# A nanobody against a stress-response A/B barrel protein

The starting design was a 118-residue nanobody set against the helices and neighbouring strands of a stress-response A/B barrel domain-containing protein from leotiomyceta. All structures and effects on binding described here were computed from a predicted interface, not measured.

Target sequence: MGGKILRVTMFKIPGKENQLKLAENYKKLSTEALKDGKPYILSLQAGPTIEDSRSNGFTFVAKTEFASLEDMKYYDDEDQVHLSLKKTALQMNIQEIVILYAEPLVTL

Starting nanobody: EVQLVESGGGLVQAGGSLRLSCAASGFIFELFEMGWYRQAPGKQRVVVASINMFGRTKYPDSVKGRFTISRDNAKNTVYLQMNSLKPEDTAVYYCAKIFGGNEEYHHWGQGTQVTVSS

A model of the two together, with the target as the first chain:
């Protein structure tokens, strides 16, 4: 796959305190994540969801963008800041996680 | 380097049981979805069980109720308990570190043969 990758990660995390802690970990990720000494995450937005019954109980969302699937694979497998975020998140009573990623066909 | 080493295969009579083990190294095991796949002669490799980082499992109908995947994060090991084995279960069984639905990015063990005699 050669195009940009949009990734959306959704979490079922009860408790506002844990959701805010997760947001702080995403903030650290946004400033510290590097590949070959350079930033590689093209954009990152994350936060608690706004309540809506159509969200099926998901309480936190993160949106990340990468230049390639290979960069997203690095993010998942090798980025130590992201791996640390994952370890921290596992202690937050996560009831479910959904990860979706795609090459965008429509961009403004 | 990701390494996955399967063990526990062998010859078993129909109706019997086997437990496969997969020792994993080279990655932070508890953070990844793991699975078991099998490949019968002349067939495509297909998933028979998966387990995510929260312990939730999925099975195709062909093995549901007979196979159970489990993981031990302290030992970096994933298991497949196979009960009520049928000759149709004969295959090479592969442990996998799963990267979503894209098998190109999975990591695979070398496989262990399971042969179920009638």
């Amino acid at each position: 796959m050669g195009g940009k990758i949009l990734r959306v990660t959704m979490f079922k995390i009860p408790g506002k305190e844990n959701q805010l802690k997760l947001a702080e970990n995403y903030k650290k990720l946004s400033t510290e994540a590097l590949k070959d000494g350079k930033p590689y995450i093209l954009s990152l937005q994350a936060g608690p969801t706004i309540e809506d019954s159509r969200s099926n109980g998901f309480t936190f969302v993160a949106k990340t963008e990468f230049a390639s699937l290979e960069d997203m694979k690095y993010y998942d497998d090798e980025d130590q800041v992201h791996l640390s975020l994952k370890k921290t998140a596992l202690q937050m009573n996560i009831q479910e996680i959904v990860i979706l990623y795609a090459e965008p066909l429509v961009t403004l | 380097e990701v390494q996955l080493v399967e063990s526990g295969g062998g010859l078993v009579q129909a109706g019997g049981s086997l437990r496969l083990s997969c020792a994993a190294s080279g990655f932070i095991f508890e953070l990844f979805e793991m699975g078991w796949y099998r490949q019968a002669p002349g067939k495509q490799r297909v998933v028979v069980a998966s387990i995510n980082m929260f312990g939730r499992t999925k099975y195709p109908d062909s093995v549901k109720g007979r196979f159970t995947i489990s993981r031990d994060n302290a030992k970096n090991t994933v298991y497949l308990q196979m009960n009520s084995l049928k000759p149709e279960d004969t295959a090479v069984y592969y442990c996998a570190k799963i990267f979503g639905g894209n098998e190109e990015y999975h990591h695979w063990g070398q496989g262990t043969q399971v042969t179920v005699s009638s």

Residues are numbered sequentially along each chain, not by an antibody scheme. In the binder's CDR1, Leu31 lay against target Leu83, Lys86, Lys87 and Leu90. In CDR2, Phe54 met target Leu90, Ile94 and Ile97. In CDR3, Lys97 formed a salt bridge with target Asp77, while Phe99 and Tyr105 rested on the helical stretch around target Lys73.

## The helix bearing target Lys73 and Asp77

Phe32His changed a CDR1 ring that lay against target Asp77. Under this substitution, the interface was predicted to become stronger, and the variant became the parent sequence. His32 kept the contact, the backbone of binder Leu31 gained a hydrogen bond to target Lys86, and binder Met53 settled against target Lys86 and Leu90. A compact, polar ring probably suited the neighbouring carboxylate better.

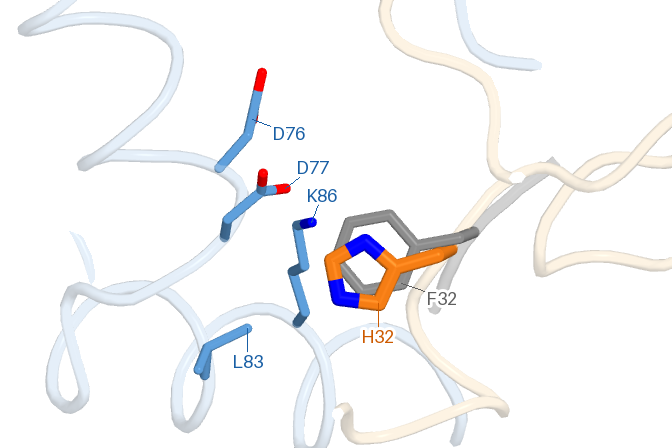
Phe32His, with the old side chain in gray, the new one in orange, and target Asp76, Asp77, Leu83 and Lys86 in blue. In every panel, a dashed line is a polar contact in that particular model; a bond that most other predictions lack is treated as absent in the text.

His32Gln/Phe99Gln replaced the histidine beside target Asp77 and the ring covering target Met72, Lys73 and Asp76. Of parent and variant, the better predicted binder was the parent, by far. The variant could not be placed reliably on the target. Lost ring packing was a plausible cause, although neither substitution was tested alone.

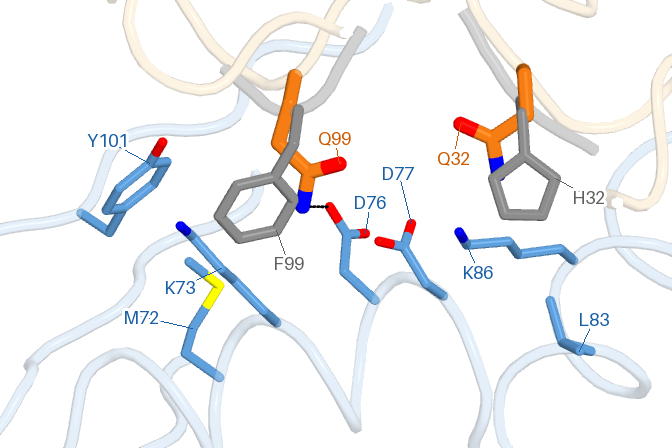
His32Gln/Phe99Gln among target residues including Met72, Lys73, Asp76 and Asp77.

Asn102Asp put a charge on a CDR3 residue that only grazed target Leu69 and Tyr101. The variant was predicted to lose much of the parent's affinity, and no dependable complex emerged. Such light contacts explained little, though a carboxylate may have been costly to desolvate near these largely nonpolar side chains.

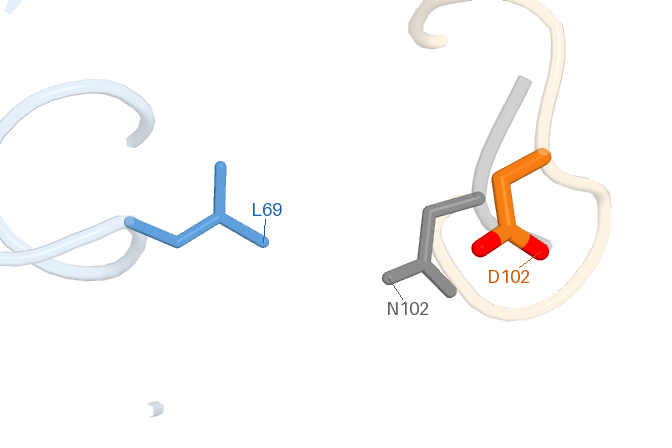
Asn102Asp beside target Leu69.

Lys97Gly removed the binder side chain that paired with target Asp77 while lying near the like charge of target Lys73. Computed binding strength seemed far lower than for the parent sequence, and the binding mode became uncertain. The salt bridge apparently outweighed any repulsion, and glycine may also have loosened the base of CDR3.

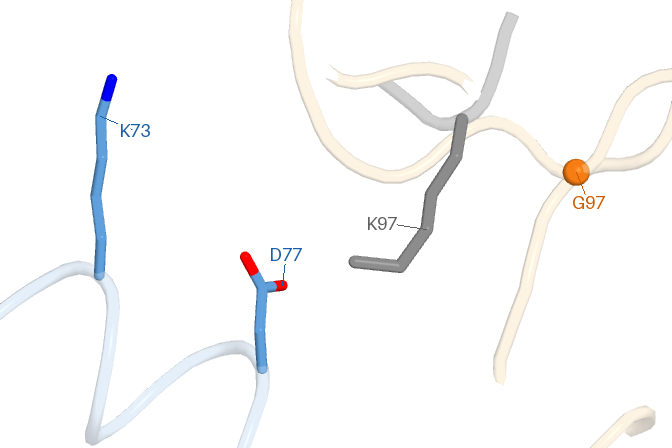
Lys97Gly with target Lys73 and Asp77.

Lys97Pro exchanged the same partner of target Asp77 for a rigid, uncharged residue. This substitution greatly weakened predicted affinity and left no well-defined complex. Proline can distort a backbone, but similar results from a flexible and a rigid replacement pointed to the missing lysine as the common cause.

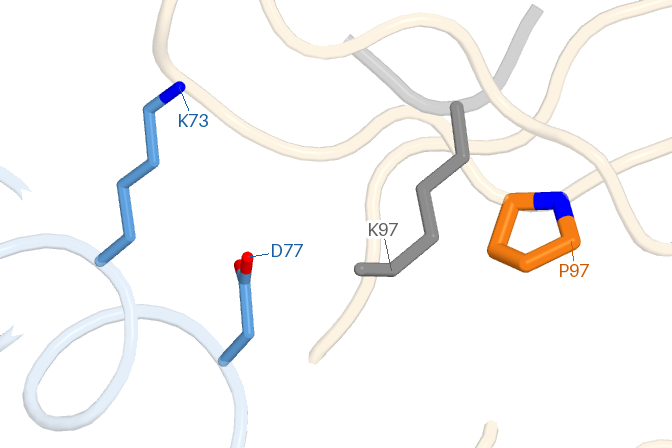
Lys97Pro near target Lys73 and Asp77.

## Around target Lys86 and Leu90

Met53Tyr altered a CDR2 residue resting on target Lys86 and Leu90. With tyrosine there, the interface was expected to become weaker. Tyr53 reached the same residues, but binder Glu30 lost its contact with target Leu90. A flexible methionine probably shared this surface with its neighbours more easily than a broad, stiff ring.

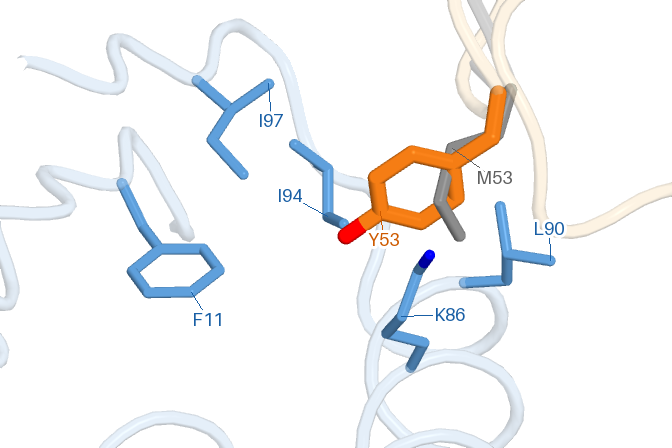
Met53Tyr with target Phe11, Lys86, Leu90, Ile94 and Ile97.

Ile28Phe/Met53Tyr combined that substitution with a change to the CDR1 isoleucine touching target Lys87. Between this variant and the parent sequence, the prediction strongly favored the parent, and the variant had no settled orientation. Because the loss exceeded that from Met53Tyr alone, Phe28 probably added a penalty in this background, perhaps through crowding.

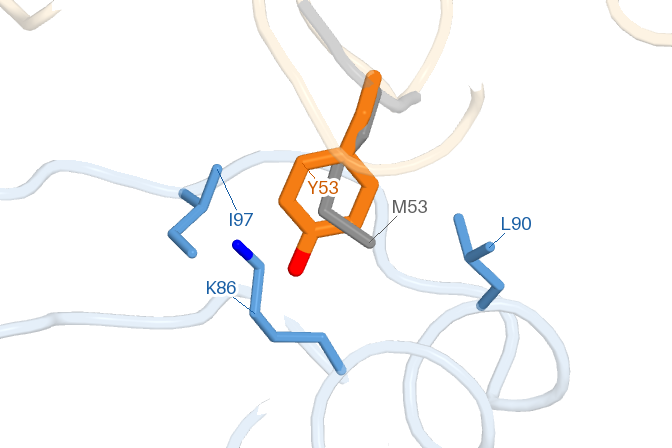
The Met53Tyr substitution of the pair, with target Lys86, Leu90 and Ile97.

## CDR1 and CDR3 across the helical face

His32Tyr placed a larger ring at the binder position adjoining target Asp77. The variant was expected to lose affinity heavily, and its contacts could not be assigned with confidence. Histidine had now outperformed both phenylalanine and tyrosine, suggesting that small size mattered here and that a polar group alone was insufficient.

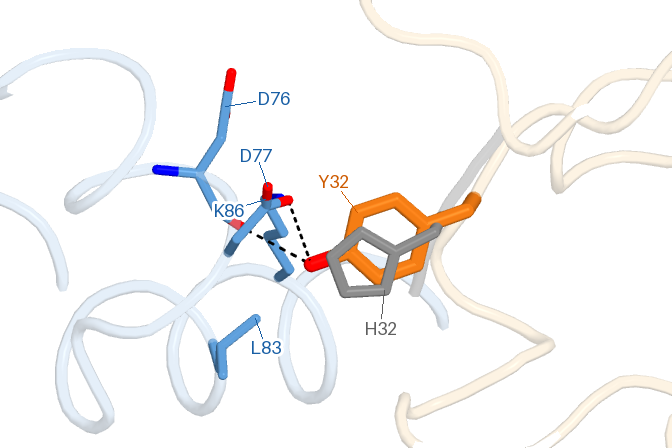
His32Tyr with target Asp76, Asp77, Leu83 and Lys86.

Lys97His/Gly100Val changed the lysine bridging to target Asp77 and a glycine that brushed target Tyr101. Modelled binding appeared much weaker than for the parent, with no trustworthy placement. Histidine, shorter and mostly neutral, was unlikely to preserve the salt bridge, while valine may have strained the loop. Their effects could not be separated.

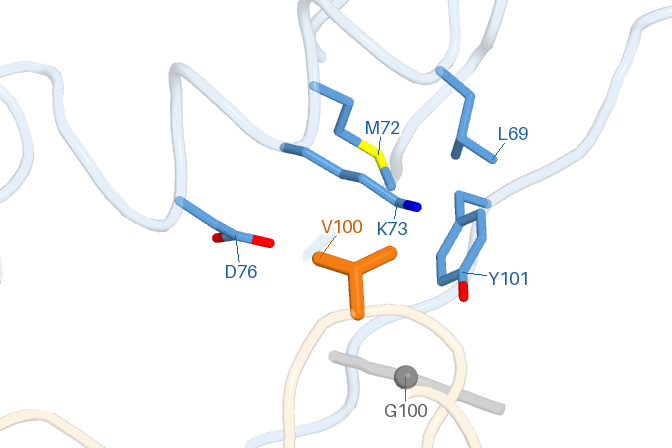
The Gly100Val substitution of the pair, with target Leu69, Met72, Lys73, Asp76 and Tyr101.

Ile28Trp/Leu31Gln enlarged the residue touching target Lys87 and replaced the leucine seated among target Leu83, Lys86, Lys87 and Leu90. The pair sharply reduced predicted affinity, and no convincing complex was found. Leucines and lysine stems make a greasy surface that probably suited glutamine poorly, though the bulk of tryptophan may also have contributed.

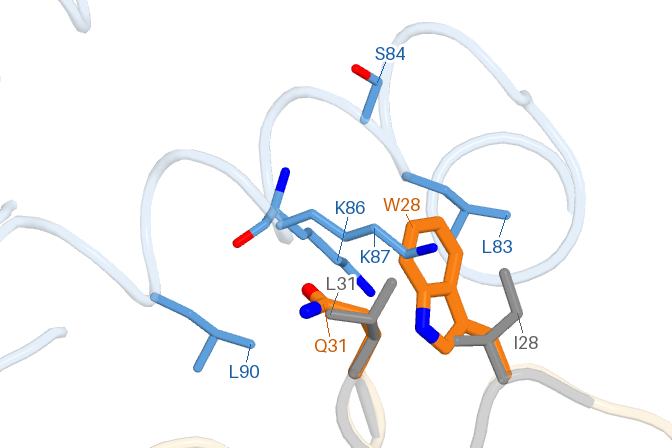
Ile28Trp/Leu31Gln laid onto the parent's pose, with target Leu83, Ser84, Lys86, Lys87 and Leu90.

Leu31Asn/His107Trp altered that same leucine and a CDR3 histidine in marginal contact with target Lys73. Under these substitutions, the modelled interface became far weaker and its geometry doubtful. A polar amide again seemed a poor substitute for leucine, but Trp107 could have shared responsibility.

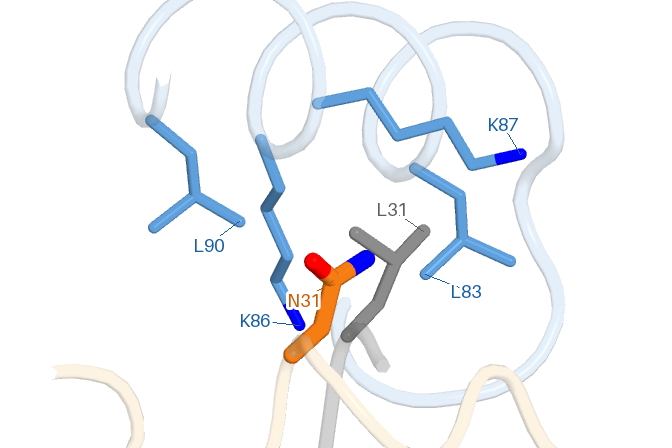
The Leu31Asn substitution of the pair, with target Leu83, Lys86, Lys87 and Leu90.

## The patch at target Leu69 and Lys73

His107Arg changed only the histidine that skimmed target Lys73. Of the two sequences, the parent was much the better predicted binder, and the variant found no reliable position. The light original contact offered little explanation, although arginine may have brought a repelling charge toward the target lysine.

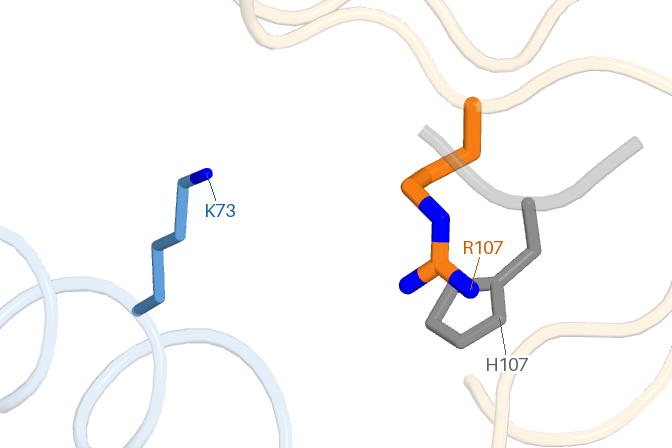
His107Arg beside target Lys73.

Tyr105Arg replaced the CDR3 ring lying across target Leu69, Glu70 and Lys73. The variant was predicted to lose a great deal of affinity. Arg105 retained only target Leu69, binder Leu31 lost its backbone hydrogen bond to target Lys86, and binder Lys97 no longer lay close to target Lys73. Exchanging a broad ring for a cation seemed to have disturbed the fit well beyond this patch.

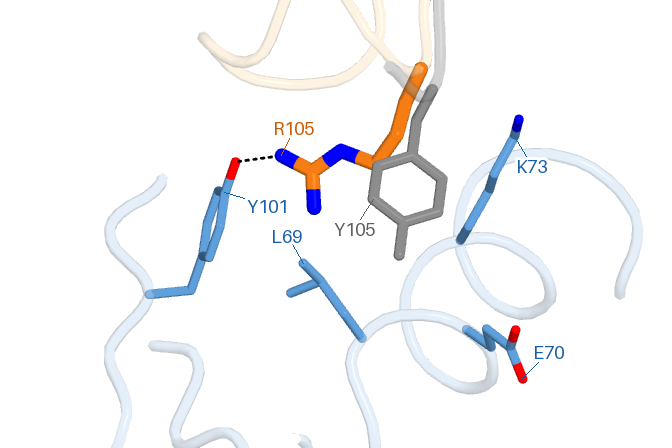
Tyr105Arg with target Leu69, Glu70, Lys73 and Tyr101.

Phe54Glu/Tyr105His changed that tyrosine together with the CDR2 ring nestled against target Ala89, Leu90, Ile94 and Ile97. Predicted binding strength fell far below the parent's, leaving the new contacts uncertain. A carboxylate in so hydrophobic a site was a likely liability, and the smaller ring at binder position 105 may have added another.

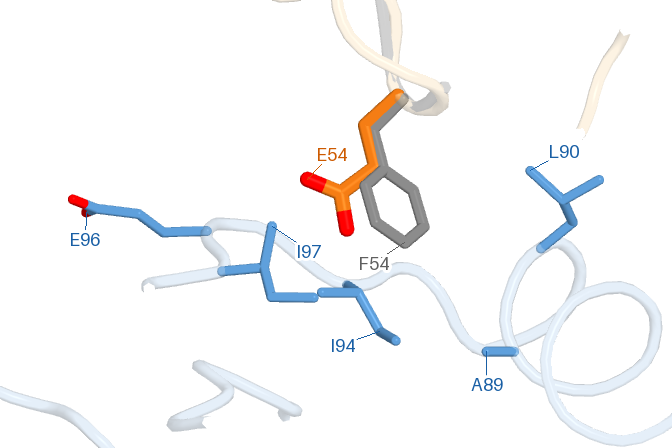
Phe54Glu, with the variant laid onto the parent's pose beside target Ala89, Leu90, Ile94, Glu96 and Ile97.

His32Phe/Tyr105Leu restored the original residue beside target Asp77 and removed the ring spanning target Leu69, Glu70 and Lys73. The combination greatly lowered computed affinity. Phe32 now met target Leu83, while Leu105 kept target Leu69 and Lys73, adding a backbone hydrogen bond to the latter but losing Glu70. Target Lys86 lost its hydrogen bond with binder Leu31 and its packing with binder Met53. Reversing Phe32His probably explained part of the decline, leaving the share of Leu105 unclear.

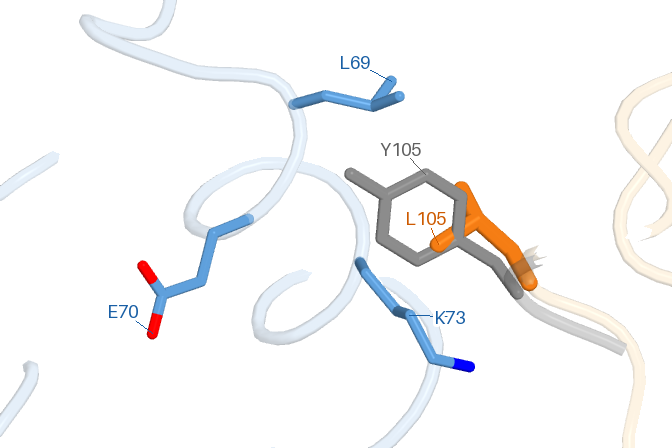
The Tyr105Leu substitution of the pair, with target Leu69, Glu70 and Lys73.

## The target strand and the interface rim

Arg56Gln, made in a parent that still carried only Phe32His, replaced a CDR2 arginine hydrogen-bonded to the backbone of target Gln95. With glutamine, the interface was predicted to grow stronger, and the substitution was carried forward. Gln56 bonded instead to the backbone of target Ile97. A shorter, neutral amide, able both to donate and to accept hydrogen bonds, may have matched the strand better.

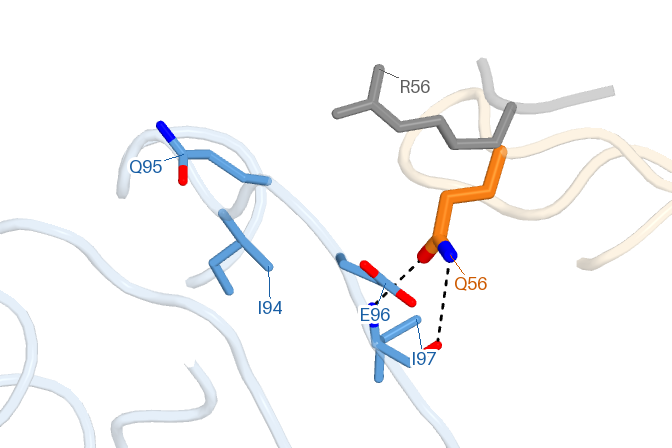
Arg56Gln alongside target Ile94, Gln95, Glu96 and Ile97.

Lys58Asn/His106Asn changed residues in CDR2 and CDR3 that had no persistent contact with the target. Of parent and variant, the better predicted binder was the variant, which became the new parent sequence. Neither asparagine engaged the target steadily, but binder Asn102 now packed against target Leu69, and binder Phe99 lost contact with target Asp76. The gain was presumably indirect and could not be assigned to either substitution.

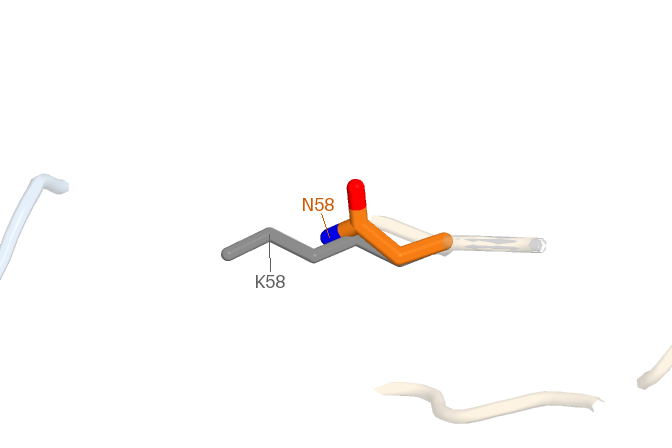
The Lys58Asn substitution of the pair, with no target residue close enough to be drawn.

## The nonpolar surface flanking target Leu90

Glu30Val/Phe54Trp altered a glutamate leaning on target Leu90 and the ring held by target Ala89, Leu90, Ile94 and Ile97. The variant was expected to give up much of the parent's affinity, and it adopted no clear binding mode. Both replacements were hydrophobic, so nonpolar character alone seemed insufficient. Tryptophan may have been too large, or valine may have disturbed CDR1.

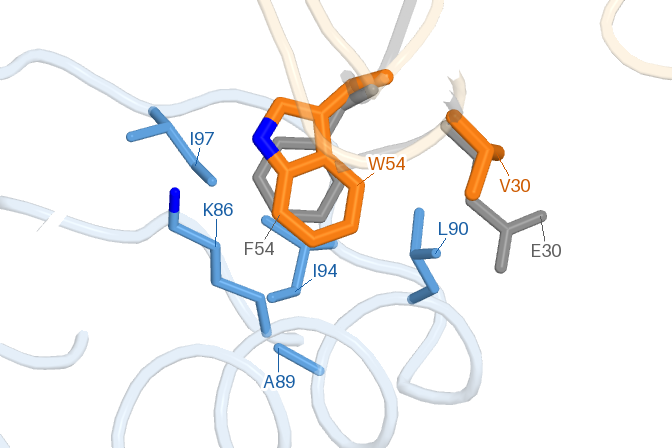
Glu30Val/Phe54Trp with target Lys86, Ala89, Leu90, Ile94 and Ile97.

Ile28Gln/Leu31Asp replaced an isoleucine that by then only grazed target Leu83 and Lys87, and the leucine packed among target Leu83, Lys86, Lys87 and Leu90. Computed binding seemed far weaker than for the parent, and the complex could not be modelled confidently. Any attraction between aspartate and the target lysines apparently failed to offset the lost nonpolar packing, although neither change was isolated.

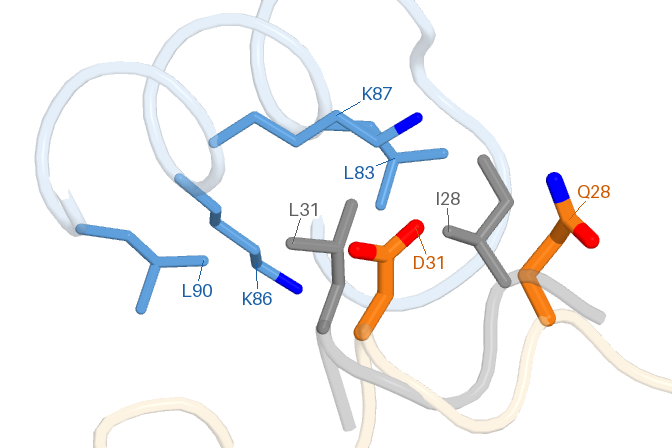
Ile28Gln/Leu31Asp with target Leu83, Lys86, Lys87 and Leu90.

## The interface as a whole

The best design overall was Phe32His/Arg56Gln/Lys58Asn/His106Asn, predicted to bind far better than the starting nanobody.

Final sequence: EVQLVESGGGLVQAGGSLRLSCAASGFIFELHEMGWYRQAPGKQRVVVASINMFGQTNYPDSVKGRFTISRDNAKNTVYLQMNSLKPEDTAVYYCAKIFGGNEEYNHWGQGTQVTVSS

Its interface was modelled with confidence and retained the original salt bridge and main hydrophobic anchors. Binder Gln56 also lay against target Glu96, and binder Tyr105 and His107 formed hydrogen bonds with target Glu70 and Lys73, respectively.

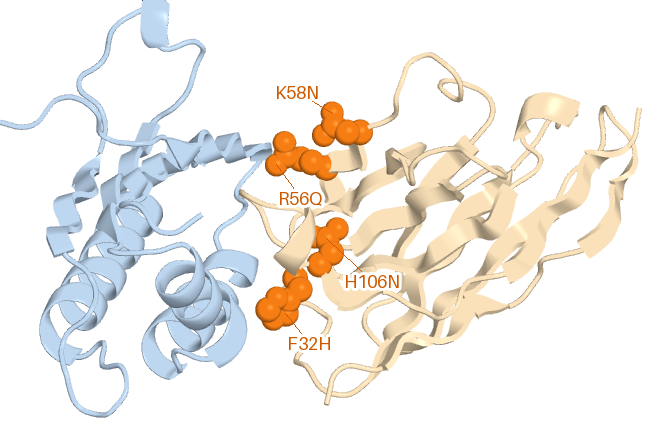
The final complex, with the target in pale blue, the binder in pale orange, and side chains that differ from the start as orange spheres.

The predictions favored a binder that covered the target's nonpolar patches and supplied a lysine, at position 97, to pair with target Asp77. Single substitutions also supported a compact polar ring at binder position 32, a flexible methionine at 53, a neutral amide at 56 to meet the target backbone, and tyrosine at 105. Leucine at 31 and phenylalanines at 54 and 99 appeared to carry much of the hydrophobic packing, although these were changed only in paired substitutions.

The changes to avoid, by the same predictions, were removal of binder Lys97, tyrosine at 32 or 53, aspartate at 102, and arginine at 105 or 107. With less certainty, they also disfavored polar residues at 31, 54 and 99, and larger aromatic side chains at 28 and 54. They favored keeping the anchors intact and making modest polar adjustments around them.